# A minibinder against peptidase M20 domain-containing protein C757.05c

The target is peptidase M20 domain-containing protein C757.05c from Schizosaccharomyces pombe.

Target sequence, possibly a single domain: GPLNFGYLSWGQHSILEQDSVQLISHQSLLPAGDNLISLHKSLVEIESLGGNEVNVSDFLKSYLESKGLTVELQRVSSNPTVRDNVYAYLGSQRNTKVVLTSHIDTVNPFLPYYIEGDKIHGRGSCDAKSSVAAQIFAMLELMSEGKVQEGDLSLLFVVGEEIDGIGMKTVANKLNADWEVAIFGEPTENKLGVGHKGNFRFDVYAHGKACHSGYPQEGFSAIEFLLRQCVKLMDTDLPKSKLLGPSTINIGTIEGGAAANILAAEAKAEVFIRVAEDIETIRDIAEDLFDTEHSEIKVIQYSPPQYLDYDIPGMDTVVLAYATDIPYLSDRKMKIYLFGPGSIREAHGPNEYVTFSQLFEGLNGYKRMVMYNLR

Starting binder sequence: DKVEIEVTYNGRTYEYYFETPEKAIRFIKMLLRMIAKRGAKEVTITVTSEDPEELERLAEEIKEALEKLGYKSVEITVEGNKVTITAKE

The two are predicted to dock like this:
């Protein structure tokens, strides 16, 4: 029969076993054996669309245990399907100085794994299974080099980042592990994310009193009021963040009225502000303009901007336009980094890929970030 | 002409960045009214500008705004291209 590839294939002490020379089935040049690329391939080939992550969680448990790590599956939900976060560390010390973390779900739809030139294609090949694979191999390499020990470093892989955030929310509330430093994996082109803008989204409902337009003193135009207040909002000079740039205001929809000869009794606007700084003050501005006897405001989304650590010498930085799971842990007293292979621009699209060089550079970046923070 | 402003009140610190001193002045006056409405007993504002005439003007406008809002102890400290204004109820 075929050769036994078990124990010998993992780079442990050389065991030229028992029956050693023999038929070796040469794996394809990539992926062959147990290396960064083969792990990445295994992860990408396992479908883990949001809400359906159990198979990748089970794979990671088995894989990480085979590397000598203690692995906890944290149940996030059982309904309608089992969804487990994966937490892994050396020995019995659950609290570690540094945690490497990323998500294991992907956006829709599934895209098959294939290699074309220097590009590795597939759903999640970039976002975020590239970070998952690179983080795992960063830990494994540091372990084999004798540079990390029990209490230094852990791995945390969560479900649901792309849809509902329930994985990291469950970590924040129920995992009961402490870290001094968290390194989040997302596509940043292997640059340190300095932060991302917040989101303030709200609806405005204006109320008037209908009357014939020739006698406007007998009514109150909801449309005229709403338009004037929206112009005041748009003319408000909002602060810029040195790191995140300007806040922006978008009046996304505006509607109201019944007919040209009637003052409008009702009007509505939908407003979205991308917040660079001081969401509380921006909310106060909106309330001063719209929470009046003639209107009310309904807050739909209220998420402050996120600032991150980027103090590692020699690493380039980037401002990110996308949101992450980081806010679920932002109240903790710890350093928080954001870093990972590939570009978000390709990540959610029909041609998602990561390059071989991006993946290996990401691995080296994670090792660097871990060692910087363990010193 | 660029202006950086840091504001601390009720244990929280915020950073603001403006392309012009005119935008900075309008925003900070509005912000100080809101801070007073929130009941802050002490507020600290640090203004950074490379234009010393604009820095002096901004400091005086901020001081006047704070005094109009009822802050009774308003102190200004100058250090290089920065001015710190501390106001107490």
């Amino acid at each position: 029969g075929p050769l036994n590839f078990g124990y010998l294939s993992w780079g442990q002490h050389s065991i030229l076993e028992q029956d050693s020379v023999q038929l070796i089935s040469h794996q394809s040049l990539l992926p062959a054996g147990d290396n960064l690329i083969s792990l990445h391939k295994s992860l990408v080939e396992i479908e883990s669309l949001g809400g359906n992550e159990v198979n990748v969680s089970d794979f990671l448990k088995s894989y990480l245990e085979s590397k000598g790590l203690t692995v906890e599956l944290q149940r996030v939900s059982s309904n309608p399907t089992v969804r487990d976060n994966v937490y892994a560390y050396l020995g019995s010390q659950r609290n570690t100085k540094v945690v490497l973390t990323s998500h294991i779900d992907t956006v829709n739809p599934f895209l098959p794994y294939y290699i074309e030139g220097d590009k590795i294609h597939g759903r999640g090949s970039c976002d975020a299974k590239s970070s998952v694979a690179a983080q795992i191999f960063a830990m494994l390499e540091l372990m084999s080099e004798g540079k990390v020990q029990e209490g230094d470093l852990s791995l945390l892989f969560v479900v649901g980042e792309e849809i509902d955030g329930i994985g990291m929310k469950t970590v924040a509330n129920k995992l009961n592990a402490d870290w001094e430093v968290a390194i989040f994996g997302e596509p940043t082109e292997n640059k340190l994310g300095v932060g991302h803008k917040g989101n303030f989204r709200f609806d405005v409902y204006a109320h008037g009193k209908a009357c014939h337009s020739g006698y406007p003193q007998e009514g109150f135009s909801a449309i005229e009021f709403l338009l004037r207040q929206c112009v005041k909002l748009m003319d408000t000079d909002l602060p810029k963040s040195k790191l995140l740039g300007p806040s922006t205001i978008n009046i996304g929809t505006i509607e109201g009225g019944a007919a040209a000869n009637i003052l409008a009794a009702e009007a509505k606007a939908e407003v979205f502000i991308r917040v660079a700084e001081d969401i509380e003050t921006i909310r106060d501005i909106a309330e001063d303009l719209f929470d009046t006897e003639h209107s009310e405001i309904k807050v739909i989304q209220y998420s402050p901007p996120q600032y991150l650590d980027y103090d590692i010498p020699g690493m380039d930085t980037v401002v990110l336009a996308y949101a992450t799971d980081i806010p679920y842990l932002s109240d903790r007293k710890m350093k928080i980094y954001l870093f990972g292979p590939g570009s978000i621009r390709e990540a959610h699209g029909p041609n998602e890929y990561v390059t071989f060089s991006q993946l290996f550079e990401g691995l080296n970046g994670y090792k660097r970030m871990v060692m910087y923070n363990l010193r | 002409d660029k202006v950086e402003i840091e504001v601390t009140y009720n244990g929280r610190t915020y950073e603001y960045y403006f392309e012009t001193p005119e935008k900075a002045i309008r925003f900070i006056k509005m912000l100080l009214r809101m801070i007073a409405k929130r009941g802050a007993k002490e507020v600290t504002i640090t203004v950074t500008s490379e234009d010393p005439e604009e820095l002096e003007r901004l400091a005086e406008e901020i001081k006047e705004a704070l005094e109009k809002l009822g802050y009774k102890s308003v102190e200004i400290t100058v250090e290089g291209n920065k001015v710190t204004i501390t106001a107490k109820e």

All structures and outcomes here are computed predictions about the interface, not measurements.

## The binder's first helix and second strand

The first trial puts isoleucine in place of Met30 and arginine in place of Met34, both in the binder's first helix. The starting design serves as the parent, the best design so far, and has no reliable docked position from which to read contacts. Predicted affinity stays equally poor. The variant cannot be placed reliably either, and the changes are dropped.

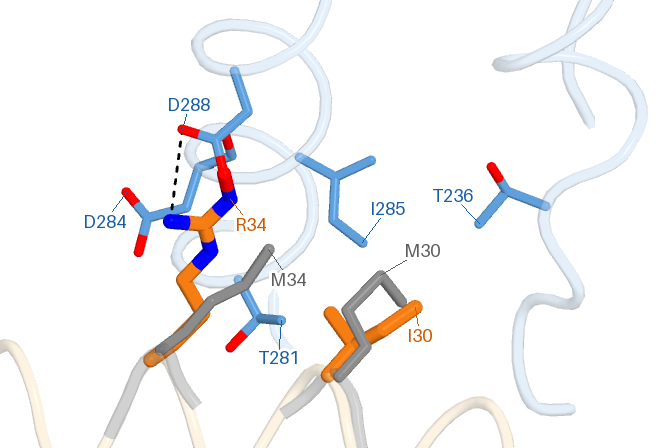
Isoleucine in place of Met30 and arginine in place of Met34 near target Thr281, Asp284 and Ile285, with old side chains gray, new ones orange and target residues blue. Dashes in these pictures mark polar contacts in a single prediction; the text counts only contacts that most of the models share.

The second trial pairs arginine in place of Met34 with glutamate in place of Tyr17, on the second strand. Variant and parent are predicted to bind equally poorly. Trading a ring for a negative charge yields no dependable pose, and the parent stays.

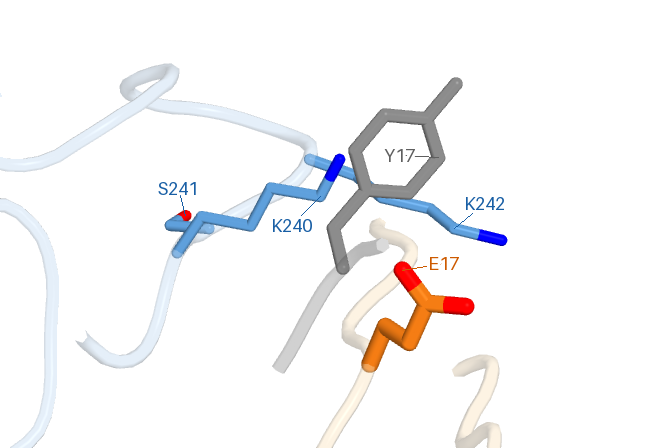
Glutamate in place of Tyr17, with target Lys240, Ser241 and Lys242.

Next, tryptophan in place of Lys23 accompanies arginine in place of Met34, both on the first helix. The pair is computed to be affinity-neutral. Docking remains uncertain despite the added aromatic surface, and neither change is kept.

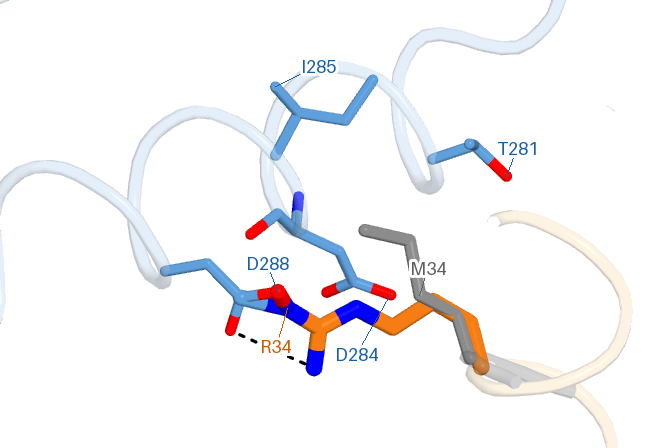
Arginine in place of Met34, with target Thr281, Asp284, Ile285 and Asp288.

The fourth trial puts tryptophan in place of Tyr16 on the second strand, again with arginine in place of Met34. Modelled affinity is as poor as the parent's. There are still no trustworthy contacts to interpret, and the variant is set aside.

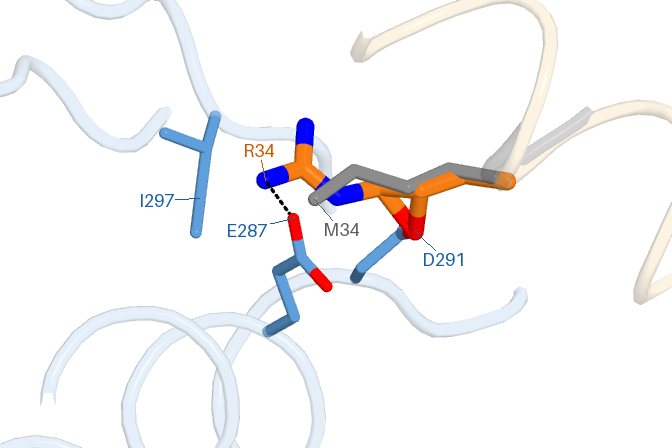
Arginine in place of Met34, with the parent overlaid on the variant's pose near target Glu287, Asp291 and Ile297.

Tyrosine in place of Arg12, on the second strand, then joins arginine in place of Met34. The variant is expected to be on par with the parent and still lacks a settled pose. It nevertheless becomes the parent, carrying Tyr12 and Arg34 forward.

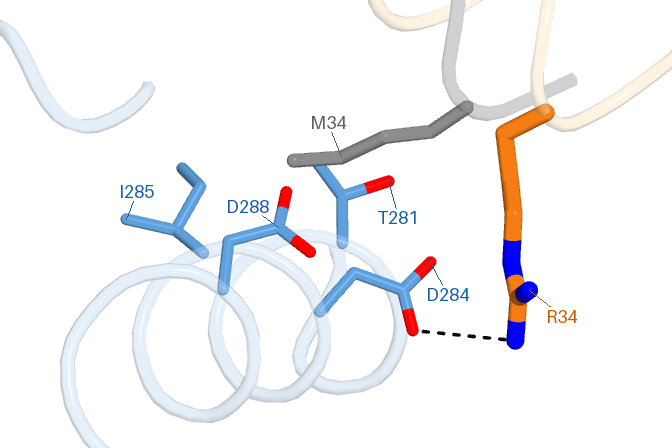
Arginine in place of Met34, beside target Thr281, Asp284, Ile285 and Asp288.

## Binder positions 12 and 22 and the surrounding surface

The sixth trial restores arginine in place of Tyr12 and puts arginine in place of Glu22, on the first helix. Neither old residue has assignable contacts. Predicted affinity increases, and the variant becomes the parent.

A credible pose now appears, in which binder Arg12 forms a salt bridge with target Glu280 and the inherited Arg34 forms one with target Asp288. Binder Arg22 makes no lasting contact. Both changes make the binder more positive, which may suit this acidic surface, but their contributions cannot be separated.

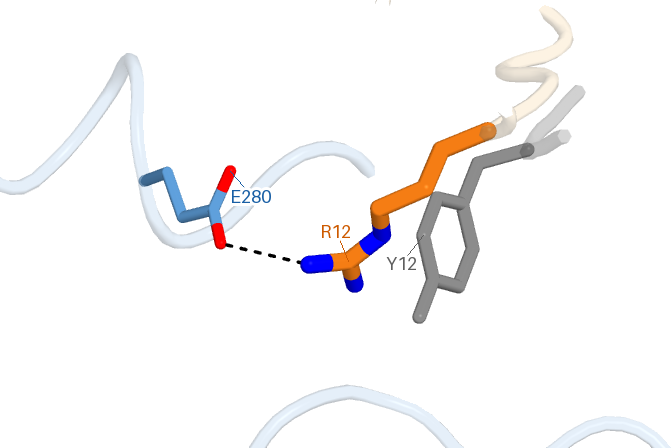
Arginine in place of Tyr12, with target Glu280.

The seventh trial puts valine in place of Arg12, asparagine in place of Glu15 and leucine in place of Arg34. Besides the salt bridges of the two arginines, the parent has a backbone hydrogen bond from strand residue Glu15 to target Glu277, and its Arg34 lies against target Asp284 and Ile285. Against the parent, the variant is predicted to bind more weakly, and it is discarded. Its pose is uncertain, plausibly because two charge pairs are gone, though no single change can be blamed.

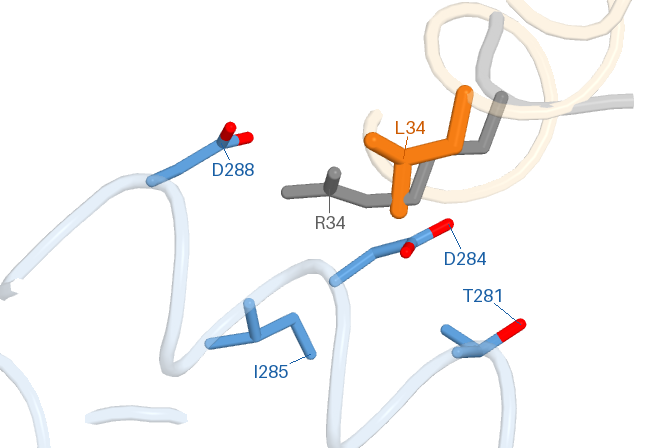
Leucine in place of Arg34, with target Thr281, Asp284, Ile285 and Asp288.

Glutamate in place of Arg22 comes next, with leucine in place of Phe27. Of these helix residues, only Phe27 steadily touches the target, at Pro239. The pair is predicted to be affinity-reducing and is dropped. The binder no longer docks reliably. Aromatic rings sit well against proline, so leucine may be a poor substitute, although the charge reversal could also contribute.

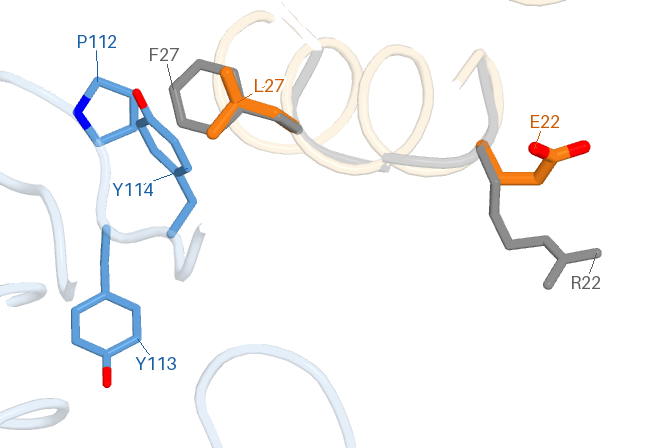
Leucine in place of Phe27 and glutamate in place of Arg22, with the parent overlaid on the variant's pose near target Pro112, Tyr113 and Tyr114.

The ninth trial combines tryptophan in place of Phe18, on the second strand, with glutamate in place of Arg22 and serine in place of Lys23. Only Lys23 has a steady partner, target Asp237. Modelled affinity is lower, and the parent stands. With no dependable pose, the cause is unclear, but lost positive charge and added bulk on the strand are both candidates.

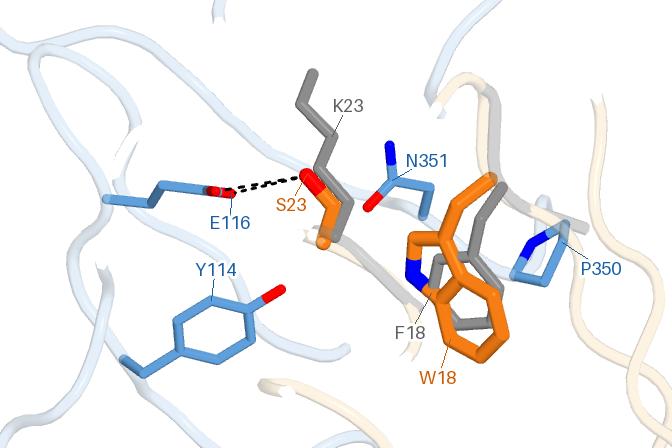
Tryptophan in place of Phe18 and serine in place of Lys23, with the parent overlaid on the variant's pose near target Tyr114, Glu116, Pro350 and Asn351.

The tenth trial couples glutamate in place of Arg22 with leucine in place of Ile35, two helix positions without steady target contacts. Binding is expected to be about level with the parent, which is retained. Neither new residue engages the target, and binder Arg12 loses its bridge to target Glu280. This suggests that neither that bridge nor Arg22 is essential, and that the changes accompanying Glu22 matter in the two preceding losses.

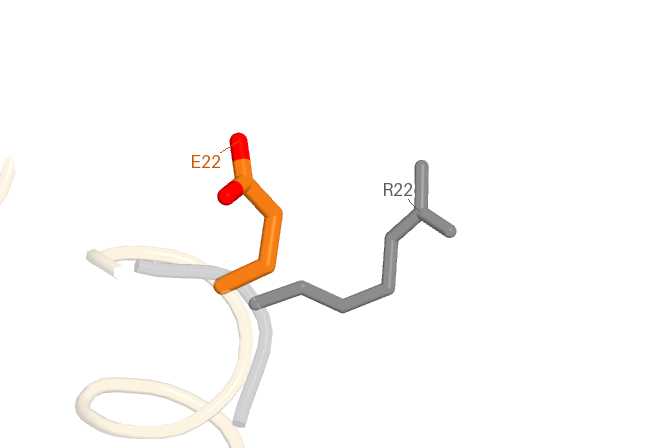
Glutamate in place of Arg22, with no target residue close enough to draw.

## The helix face opposite target Ile285

The eleventh trial introduces glutamate in place of Lys2, tryptophan in place of Arg26 and isoleucine in place of Met30. In the parent, loop residue Lys2 has no regular partner, Arg26 forms a salt bridge with target Asp237, and Met30 rests on target Thr281 and Ile285. Predicted affinity increases greatly, and all three changes are carried forward.

Binder Trp26 now lies against target Thr236, Ile285 and Leu289, Ile30 meets target Thr281, Asp284 and Ile285, and Glu2 pairs with target Lys240. The pose shifts as well. Binder Phe18 reaches target Leu238, while Glu19 and Thr20 make backbone hydrogen bonds to target Asp237. Binder Arg12, Tyr14 and Glu15 let go of target Glu280, Asp278 and Glu277, respectively. Covering the nonpolar patch around target Ile285 probably helps, as may the new polar contacts, but the gain belongs to the changes as a group.

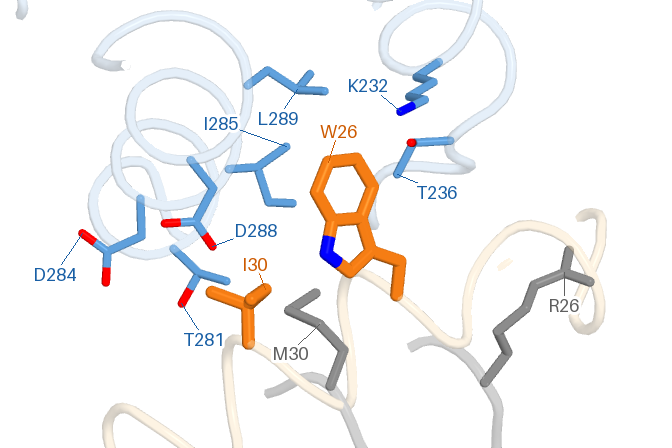
Tryptophan in place of Arg26 and isoleucine in place of Met30, with target Thr236, Thr281, Asp284, Ile285 and Leu289.

On the same helix, the twelfth trial puts alanine in place of Phe27, asparagine in place of Arg33 and aspartate in place of Arg34. The parent's Phe27 touches target Pro239, Asp278, Thr281 and Ile285. Its Arg33 bridges to target Asp288, and its Arg34 to target Glu280 and Asp284. The variant is predicted to bind far more weakly than the parent and is rejected. No reliable pose remains, probably through some combination of losing the ring, losing the salt bridges and setting a carboxylate opposite acidic residues.

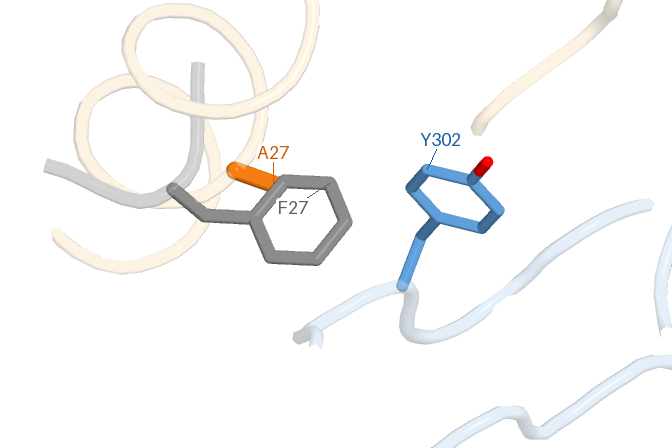
Alanine in place of Phe27, with the parent overlaid on the variant's pose near target Tyr302.

Threonine in place of Glu6 alters a first-strand residue with no lasting target contact. The change is computed to be roughly affinity-neutral and is not kept. Thr6 also stays out of the interface, which likely explains the result. Elsewhere, binder Arg34 exchanges target Asp284 for a salt bridge to Asp278 and a hydrogen bond to Thr281.

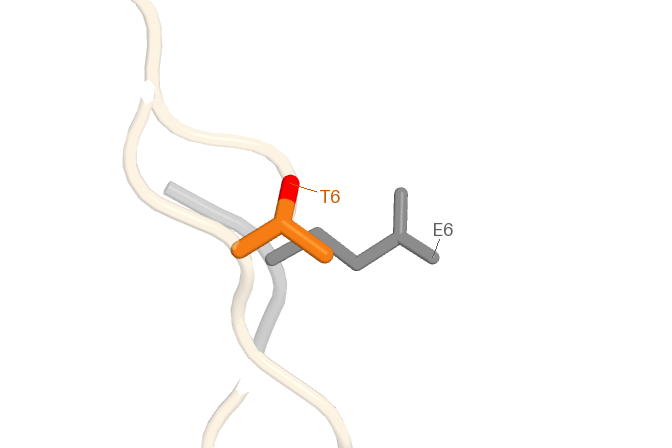
Threonine in place of Glu6, with no target residue near enough to show.

The fourteenth trial puts tryptophan in place of Glu15 and tyrosine in place of Trp26. Binder Glu15 only grazes target Glu277, whereas Trp26 covers target Thr236, Ile285 and Leu289. Modelled affinity is higher, and the variant becomes the parent.

Tyr26 keeps those packing partners and adds a hydrogen bond to target Asp288, while Trp15 finds no steady partner. Binder Ile30 also reaches Asp288, and Arg34 gains polar contacts with target Asp278 and Thr281 while losing its packing against Asp284. A ring tipped with a hydroxyl seems well suited to a nonpolar patch with an acidic edge, although the tyrosine is not tested alone.

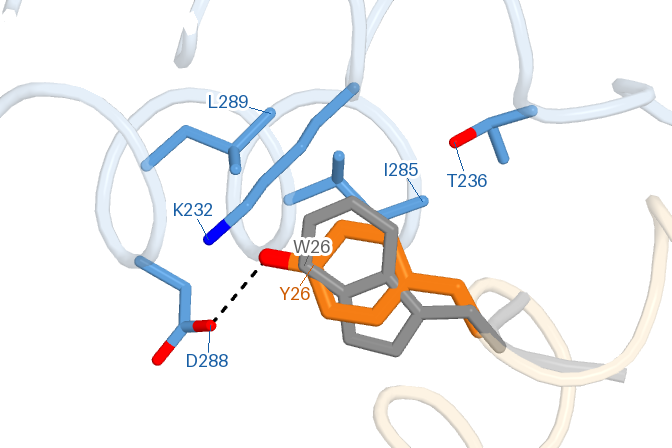
Tyrosine in place of Trp26, with target Thr236, Ile285, Asp288 and Leu289.

## The binder's loop and the periphery

The fifteenth trial puts tyrosine in place of Glu19, in the loop before the first helix. The glutamate makes a backbone hydrogen bond to target Asp237 and a salt bridge with target Lys240. The variant is expected to bind more loosely than the parent, so Glu19 stays.

Tyr19 preserves the backbone bond, lies against Lys240 and hydrogen-bonds to it, but cannot pair with its charge. Binder Glu2 loses its packing against that lysine, and Arg34 trades its bridge to target Asp278 for a hydrogen bond to the backbone of target Glu280. The charge pair at position 19 appears to be worth more than the added aromatic contact.

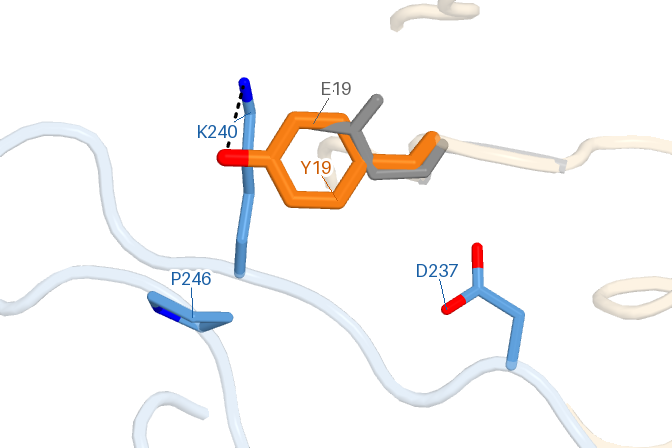
Tyrosine in place of Glu19, with target Asp237, Lys240 and Pro246.

Glutamate in place of Arg12 and arginine in place of Lys37 alter a strand residue and a helix residue, neither in steady contact with the target. Predicted affinity is about maintained, and the parent is unchanged. The new residues make no lasting contacts either. Position 12 probably tolerates charge reversal because the shifted pose no longer uses it.

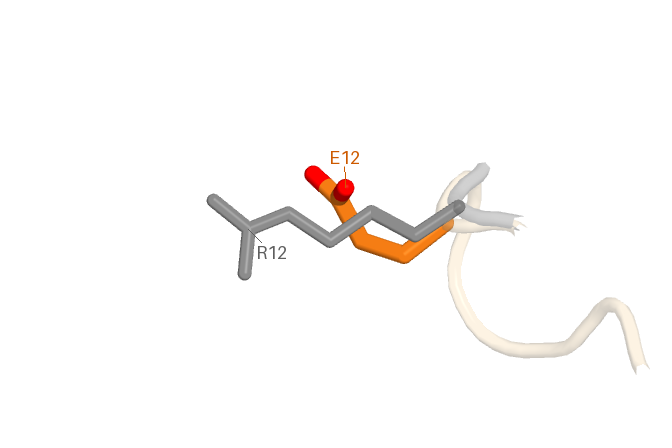
Glutamate in place of Arg12, with no target residue within drawing range.

The seventeenth trial brings leucine in place of Ile5 on the first strand, serine in place of Ala24 on the first helix and alanine in place of Glu54 on the second helix. Ala24 brushes target Asp237, and the others have no steady contact. The set is predicted to be about affinity-neutral and is not adopted. Ser24 touches Asp237 just as lightly, so the interface seems little altered.

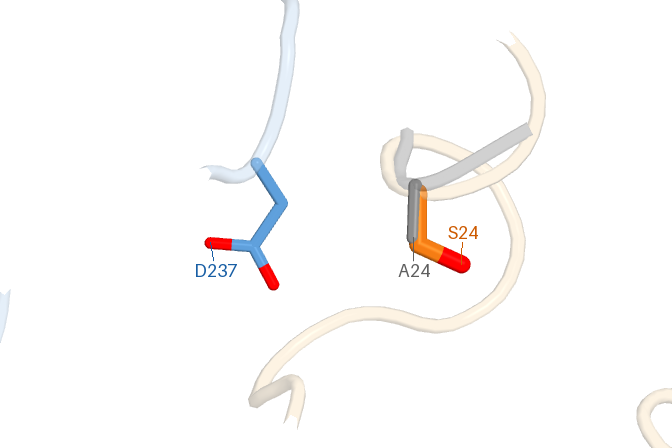
Serine in place of Ala24, with target Asp237.

The eighteenth trial repeats serine in place of Ala24 and alanine in place of Glu54, now with asparagine in place of Thr20, a loop residue with a backbone hydrogen bond to target Asp237. Against the parent, the variant is predicted to bind slightly more tightly, and all three changes are kept. Asn20 retains the bond and also packs against Asp237, while contacts at positions 24 and 54 are unchanged. The preceding trial points to asparagine as the source of this small gain, though its extra change at position 5 makes the comparison imperfect.

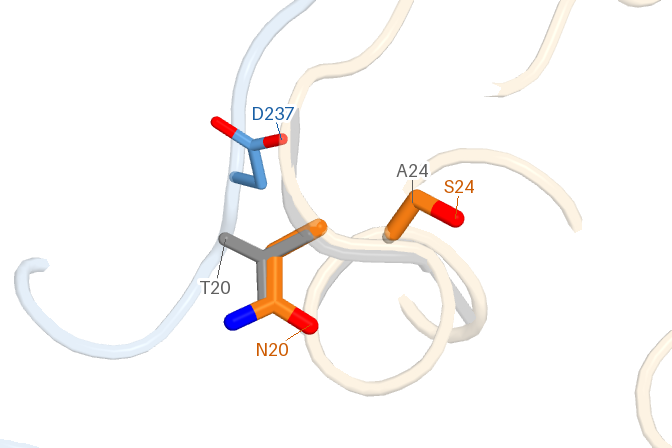
Asparagine in place of Thr20 and serine in place of Ala24, with target Asp237.

## The interface as a whole

This last variant is the best overall, with a confidently modelled interface and far better predicted binding than the start. It differs from the starting binder by Glu2, Trp15, Asn20, Arg22, Ser24, Tyr26, Ile30, Arg34 and Ala54.

Final binder sequence: DEVEIEVTYNGRTYWYYFENPRKSIYFIKILLRRIAKRGAKEVTITVTSEDPEALERLAEEIKEALEKLGYKSVEITVEGNKVTITAKE

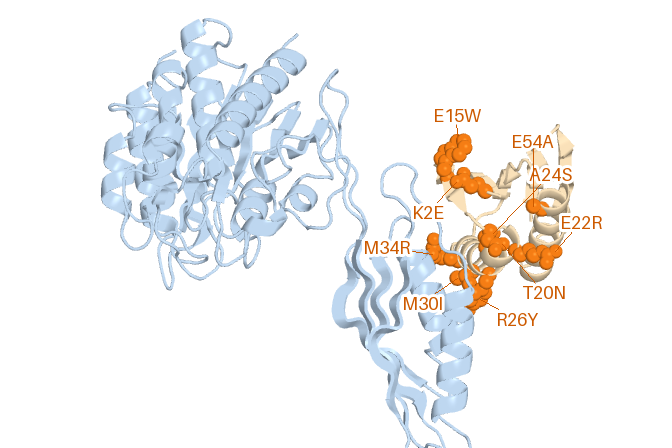
The whole final complex, with the target pale blue, the binder pale orange and side chains that differ from the start as orange spheres.

The predictions favor a binder helix with a nonpolar centre: phenylalanine at 27 against target Pro239 and Ile285, isoleucine at 30 over target Thr281 and Ile285, and an aromatic residue at 26, preferably a tyrosine that can also bond to target Asp288. Beside that centre they favor positive charge, with binder Arg33 facing target Asp288, Arg34 among target Asp278, Glu280 and Asp284, and Arg38 paired with Glu280.

Along the target's loop, the favored charge is negative, with binder Glu2 and Glu19 meeting target Lys240. Backbone hydrogen bonds tie binder Tyr17 to Lys240, and binder Glu19, Asn20 and Lys23 to target Asp237, while the binder's aromatic Tyr16 and Phe18 rest against target Pro239.

The predictions argue against replacing the charge at binder position 19 with a neutral ring. They also disfavor shrinking Phe27 or removing the arginines at 33 and 34, although that evidence comes from combined changes. Binder positions without steady target contact, such as 5, 6, 35, 37 and, in the final pose, 12, offer little predicted gain with the side chains tried.